Biochemist: A helical tyrosine, with leucines and a phenylalanine nearby and two aspartates close in sequence, marks this site on a helix-turn-helix domain protein. The binder is a nanobody, numbered sequentially rather than by an antibody scheme.

Target: MTKKLAENLTKLRKEKGLKQTDMALFLKINNRQYQRYESGDSEPKLDTLIALADYFDVSLDYLVGRTDEK

Starting nanobody: AVQLQASGGGFVQPGGSLRLSCAASGFPIILLIVGWFRQAPGKEREFVSYIRVNRDITYYEDSVKGRFTISRDNSKNTVYLQMNSLRAEDTATYYCAARRNGRDLRSESDVDYWGQGTQVTVSS

Predicted complex (target, then binder):
Amino acid sequence: MTKKLAENLTKLRKEKGLKQTDMALFLKINNRQYQRYESGDSEPKLDTLIALADYFDVSLDYLVGRTDEK
Amino acid sequence: AVQLQASGGGFVQPGGSLRLSCAASGFPIILLIVGWFRQAPGKEREFVSYIRVNRDITYYEDSVKGRFTISRDNSKNTVYLQMNSLRAEDTATYYCAARRNGRDLRSESDVDYWGQGTQVTVSS
């Protein structure tokens, strides 16, 4: 789950042409914390997952890797 | 600090057109939902339109559908509201608004950042 979440975040961010610093700005967190989400070293809390799902217009199930369907 | 600067208001005859601009600073608009509210004299501020900039998903209040078009220019960090076929009831102060988190921007409670108002007056 954490591995798939990290992979999906990286993929979704790159599809939008966004830097990791843009995502950190969006979430109001420091750059290292966002990097840890994409490396799989940290799991976002529920509110953060919802914000990411809303931004990328995907389901939570897709984001966390429970489905391959967005 | 995030700042929204609304401009482009003015006086116009019924049936005329105006284009409002909302220039943002301090935050890229691609990270935002940006929209417009309006307040006529003696009335509550009401939703007009929004755009989810990263998806170009737009939404309009029923009374402006087909007459107003919201758009964006990421290179200028600016959102536009093209207002066509203007009517007297469109007379109001128009406010640019933005939301960071969420999927829409329809009520004042959704707004994270407000711009200054710009006056639109439609009269013969």

How do they meet?

Structural biologist: All the structures and effects here are model predictions, plausible but untested. The binder's CDR1 loop lies against target Leu25, Phe26 and that tyrosine, Tyr55. CDR2 reaches target Lys16 and the stretch from Asp54 to Asp57, while CDR3 meets those aspartates, Phe26 and Lys28.

Biochemist: What does Ile57 to Lys in CDR2 do?

Structural biologist: Predicted affinity is higher, making this variant the incumbent, our best so far. The isoleucine only grazes target Asp57, and the lysine has no stable contact, though binder Leu31 gains packing on target Leu18. Longer-range attraction to the aspartate may help.

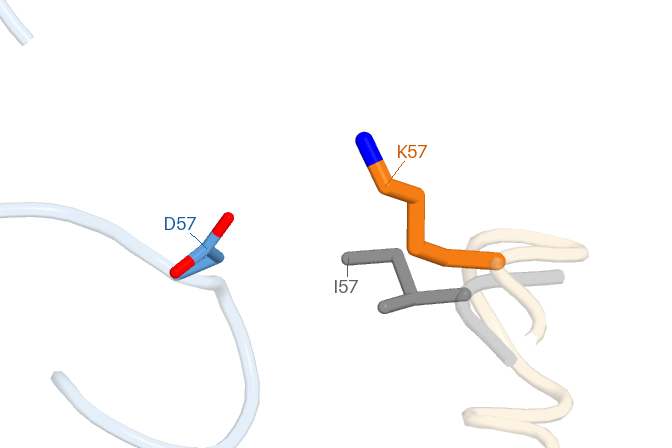
Binder Ile57 to Lys beside target Asp57, with the old side chain gray, the new one orange and the target blue. Only one of the repeated predictions is pictured each time, with dashes for its possible hydrogen bonds; the discussion ignores those that don't recur across predictions.

Biochemist: And Arg100 to Trp in CDR3?

Structural biologist: That lowers predicted affinity. Tryptophan still rests against target Phe26 and Lys28 but lacks arginine's hydrogen bond to the Phe26 backbone. Binder Leu31 also loses target Leu18 and Asp22, and a new contact between binder Asn101 and target Ala51 apparently cannot compensate.

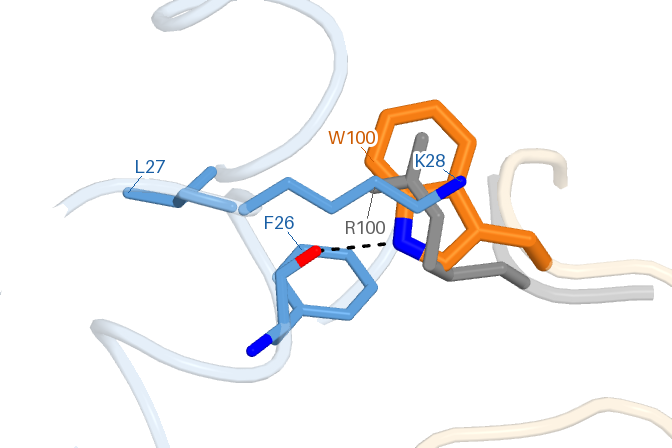
Binder Arg100 to Trp, with target Phe26, Leu27 and Lys28.

Biochemist: What about Arg103 to Ser, in the same loop?

Structural biologist: Predicted affinity is far lower. The arginine forms salt bridges with target Asp54 and Asp57 and hydrogen bonds to the backbone of Ala53 and Val58. Short, neutral serine presumably cannot replace these, and the variant cannot be placed reliably on the target.

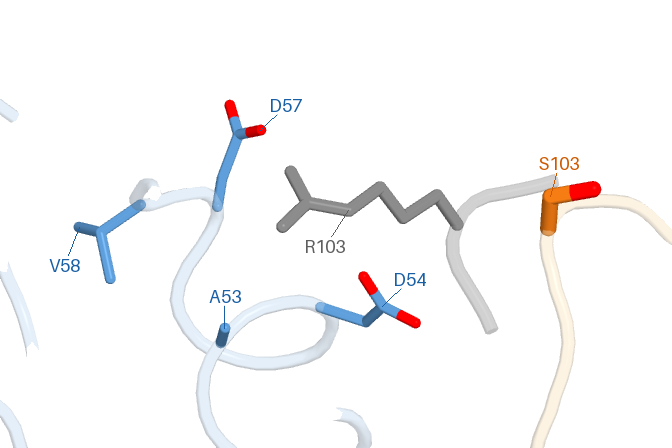
Binder Arg103 to Ser, with target Ala53, Asp54, Asp57 and Val58.

Biochemist: How does Arg100 to Val fare?

Structural biologist: It has lower predicted affinity. Valine touches target Phe26 but loses the backbone hydrogen bond and Lys28, probably for lack of reach and a donor group. Binder Pro28 and Leu31 also slip off target Leu25.

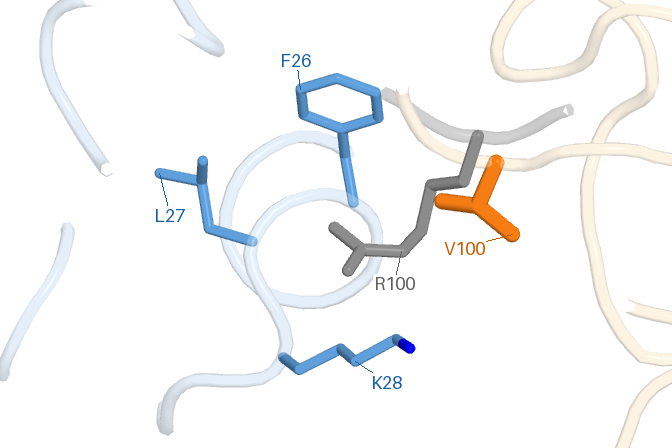
Binder Arg100 to Val, with target Phe26, Leu27 and Lys28.

Biochemist: Suppose Pro28 to Ile in CDR1 comes with Arg103 to Asn?

Structural biologist: The pair gives much lower predicted affinity. In the incumbent, the proline lies against target Leu25 and the arginine pairs with both aspartates; the variant has no dependable binding arrangement. Given the serine result, I suspect the lost arginine, but neither substitution is isolated.

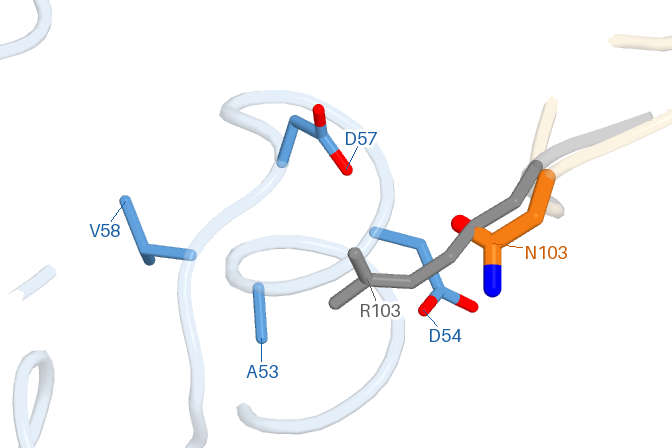
Binder Arg103 to Asn, laid onto the earlier design's pose, with target Ala53, Asp54, Asp57 and Val58.

Biochemist: What happens with Arg55 to Gly in CDR2?

Structural biologist: Predicted affinity is essentially unchanged, so the incumbent stays. The salt bridge to target Asp57 goes, glycine merely brushes target Lys16, and binder Asn54 loses its contacts. However, binder Lys57 now pairs with Asp57 and binder Val53 meets target Tyr55, which may balance the losses.

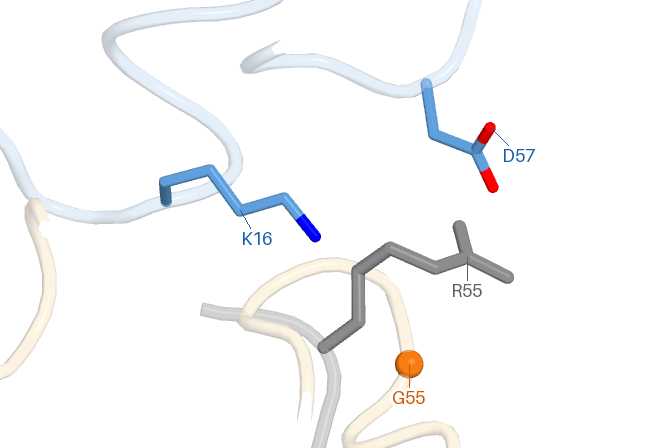
Binder Arg55 to Gly, with target Lys16 and Asp57.

Biochemist: And Ile30 to Leu in CDR1?

Structural biologist: Predicted affinity comes out lower. Both residues touch target Leu18 and hydrogen-bond to Tyr55 through their own backbone, so these contacts don't explain it. Binder Leu31 loses target Leu25, suggesting that the different branching shifts the loop.

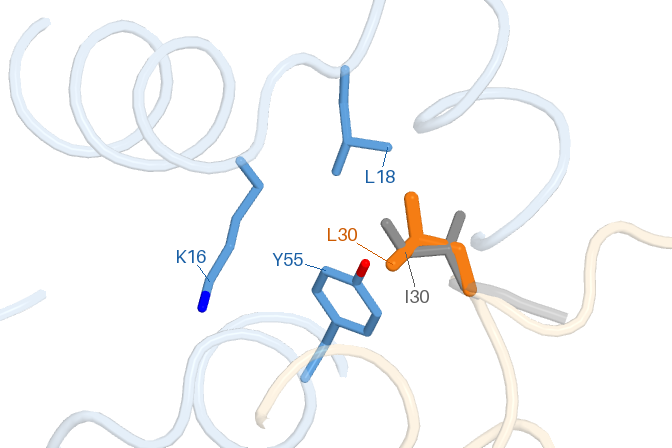
Binder Ile30 to Leu, with target Lys16, Leu18 and Tyr55.

Biochemist: What of Val53 to Ser with Asn54 to Ser, in CDR2?

Structural biologist: Together they give higher predicted affinity, and both join Lys57 in the incumbent. Where valine has no lasting contact, Ser53 takes over asparagine's backbone hydrogen bond to target Lys16 and its packing against Tyr55. Ser54 bonds to the target backbone at Phe56 instead of Tyr55, and binder Lys57 gains a salt bridge with target Asp57. The loop seems to settle better, though neither serine can be credited alone.

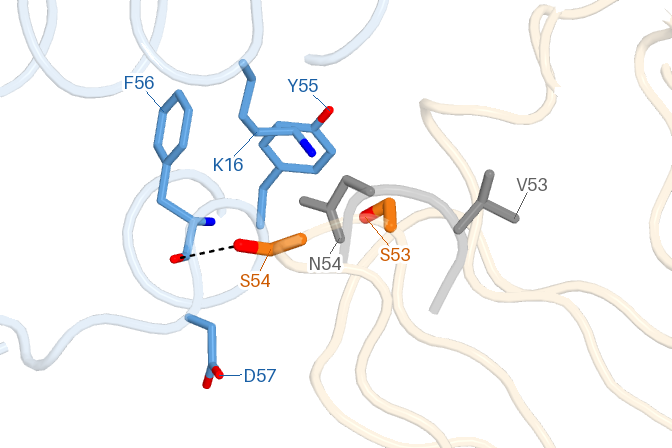
Binder Val53 to Ser and Asn54 to Ser, with target Lys16, Tyr55, Phe56 and Asp57.

Biochemist: How about Arg52 to Leu, next door?

Structural biologist: Predicted affinity is lower. Arginine forms a salt bridge with target Asp57 and a hydrogen bond to the Asp54 backbone, while leucine finds no steady partner. A hydrocarbon side chain probably has little to offer this acidic patch.

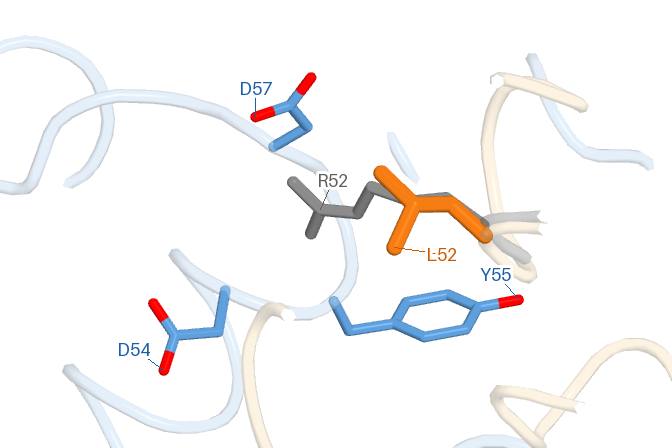
Binder Arg52 to Leu, with target Asp54, Tyr55 and Asp57.

Biochemist: And Asn101 to Leu in CDR3?

Structural biologist: Predicted affinity is far higher, and this becomes the incumbent. Asparagine only skims target Phe26 and Ala51, whereas leucine sits against Phe26. Covering that aromatic side chain plausibly outweighs the hydrogen bonds lost from binder Arg100 to target Leu25 and from binder Arg103 to target Ala53 and Val58.

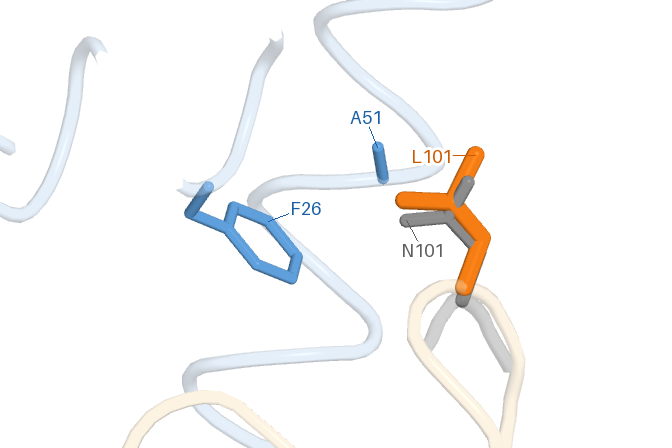
Binder Asn101 to Leu, with target Phe26 and Ala51.

Biochemist: What does Arg100 to Val do in this background?

Structural biologist: Here predicted affinity is much lower. Valine again keeps target Phe26 while giving up the backbone hydrogen bond and Lys28, and binder Leu31 again loses target Leu25. The neighboring leucine does not appear to make arginine dispensable.

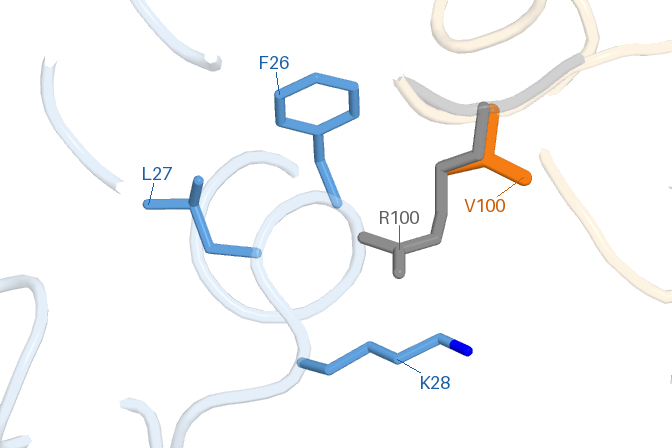
Binder Arg100 to Val, beside target Phe26, Leu27 and Lys28.

Biochemist: And Arg100 to Leu?

Structural biologist: That also gives far lower predicted affinity. Leucine reaches both target Phe26 and Lys28 and removes a positive charge near that lysine. Like tryptophan and valine, though, it makes no hydrogen bond to the Phe26 backbone, the likeliest common cause.

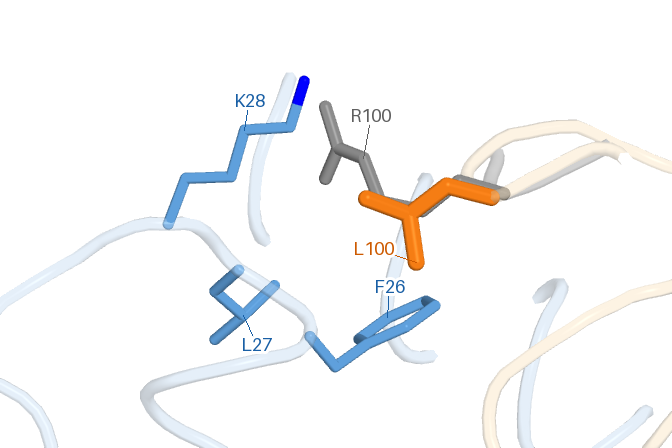
Binder Arg100 to Leu, with target Phe26, Leu27 and Lys28.

Biochemist: What follows from Leu31 to Ile in CDR1?

Structural biologist: A far lower predicted affinity. Leucine nestles among target Leu18, Asp22, Leu25, Phe26 and Tyr55; isoleucine retains only Leu25 and Phe26. The two are similarly hydrophobic, so branching nearer the backbone probably spoils the fit.

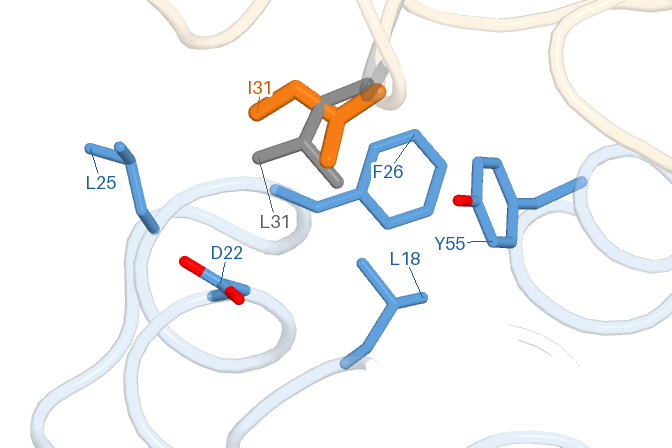
Binder Leu31 to Ile, with target Leu18, Asp22, Leu25, Phe26 and Tyr55.

Biochemist: Suppose Arg100 to Val is paired with Asp104 to Ile in CDR3?

Structural biologist: Predicted affinity is much lower than the incumbent's. Valine keeps only the packing on target Phe26, and neither residue at binder position 104 steadily engages the target. Valine alone already causes a large drop, so the isoleucine's effect is unclear.

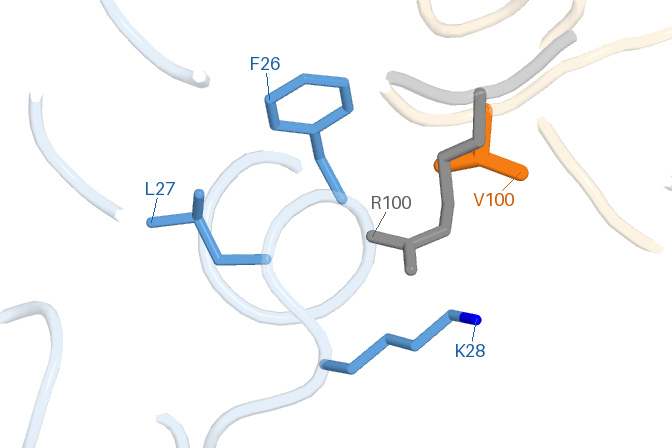
Binder Arg100 to Val, near target Phe26, Leu27 and Lys28.

Biochemist: How does Lys57 to Tyr compare?

Structural biologist: Its predicted affinity is lower. Lysine's salt bridge to target Asp57 disappears, and tyrosine makes no persistent contact. With the earlier isoleucine, this suggests that positive charge matters more here than bulk.

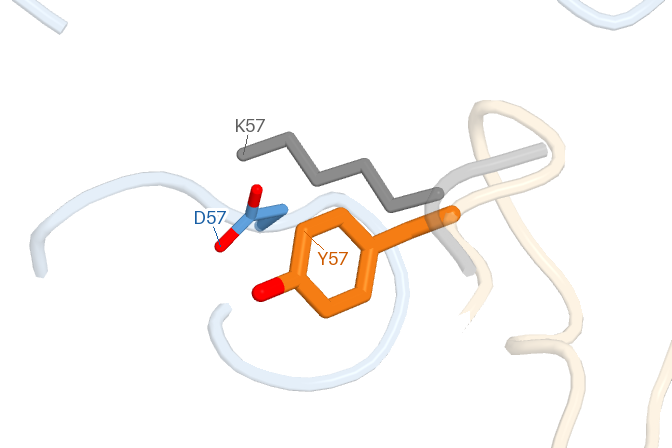
Binder Lys57 to Tyr, with target Asp57.

Biochemist: And Gly102 to Leu in CDR3?

Structural biologist: Predicted affinity falls far lower. Glycine lightly touches target Asp54, and the leucine variant has no trustworthy placement. The loop may need glycine's small size or backbone freedom, but the contacts cannot settle that.

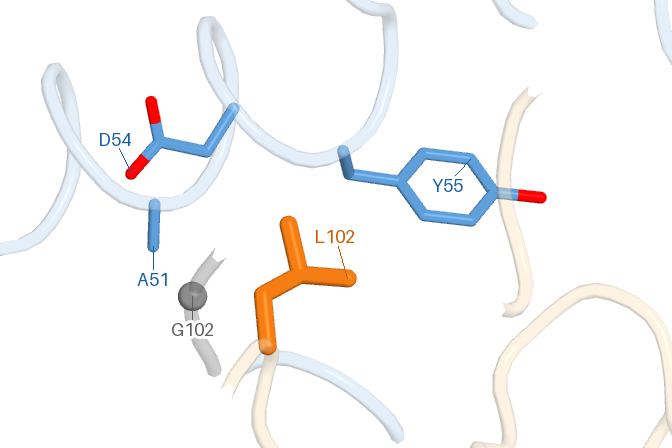
Binder Gly102 to Leu, with target Ala51, Asp54 and Tyr55.

Biochemist: Which design is best overall?

Structural biologist: The one carrying Val53 to Ser, Asn54 to Ser, Ile57 to Lys and Asn101 to Leu, with far higher predicted affinity than the start.

Its sequence: AVQLQASGGGFVQPGGSLRLSCAASGFPIILLIVGWFRQAPGKEREFVSYIRSSRDKTYYEDSVKGRFTISRDNSKNTVYLQMNSLRAEDTATYYCAARRLGRDLRSESDVDYWGQGTQVTVSS

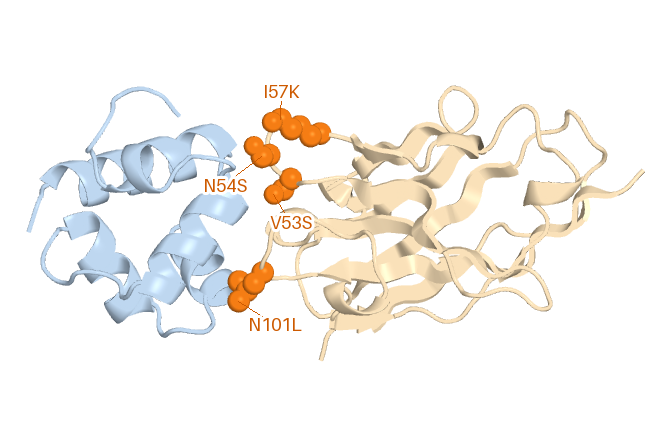
The final complex, with the target pale blue, the binder pale orange and side chains that differ from the start as orange spheres.

Biochemist: So what does this target want from a binder?

Structural biologist: The predictions favor well-fitted aliphatic side chains over target Leu18, Leu25, Phe26 and Tyr55, supplied by binder Ile30, Leu31 and Leu101. They favor positive charge facing target Asp54 and Asp57, from binder Arg103 especially, supported by Arg52 and Lys57, while Arg55 appears dispensable. Binder position 100 does best with arginine, which both packs and hydrogen-bonds to the target backbone, and positions 53 and 54 do well as a serine pair. They disfavor hydrophobic replacements for binder Arg52 or Arg100, short neutral residues at 103, altered branching at 30 or 31, and bulk in place of Gly102.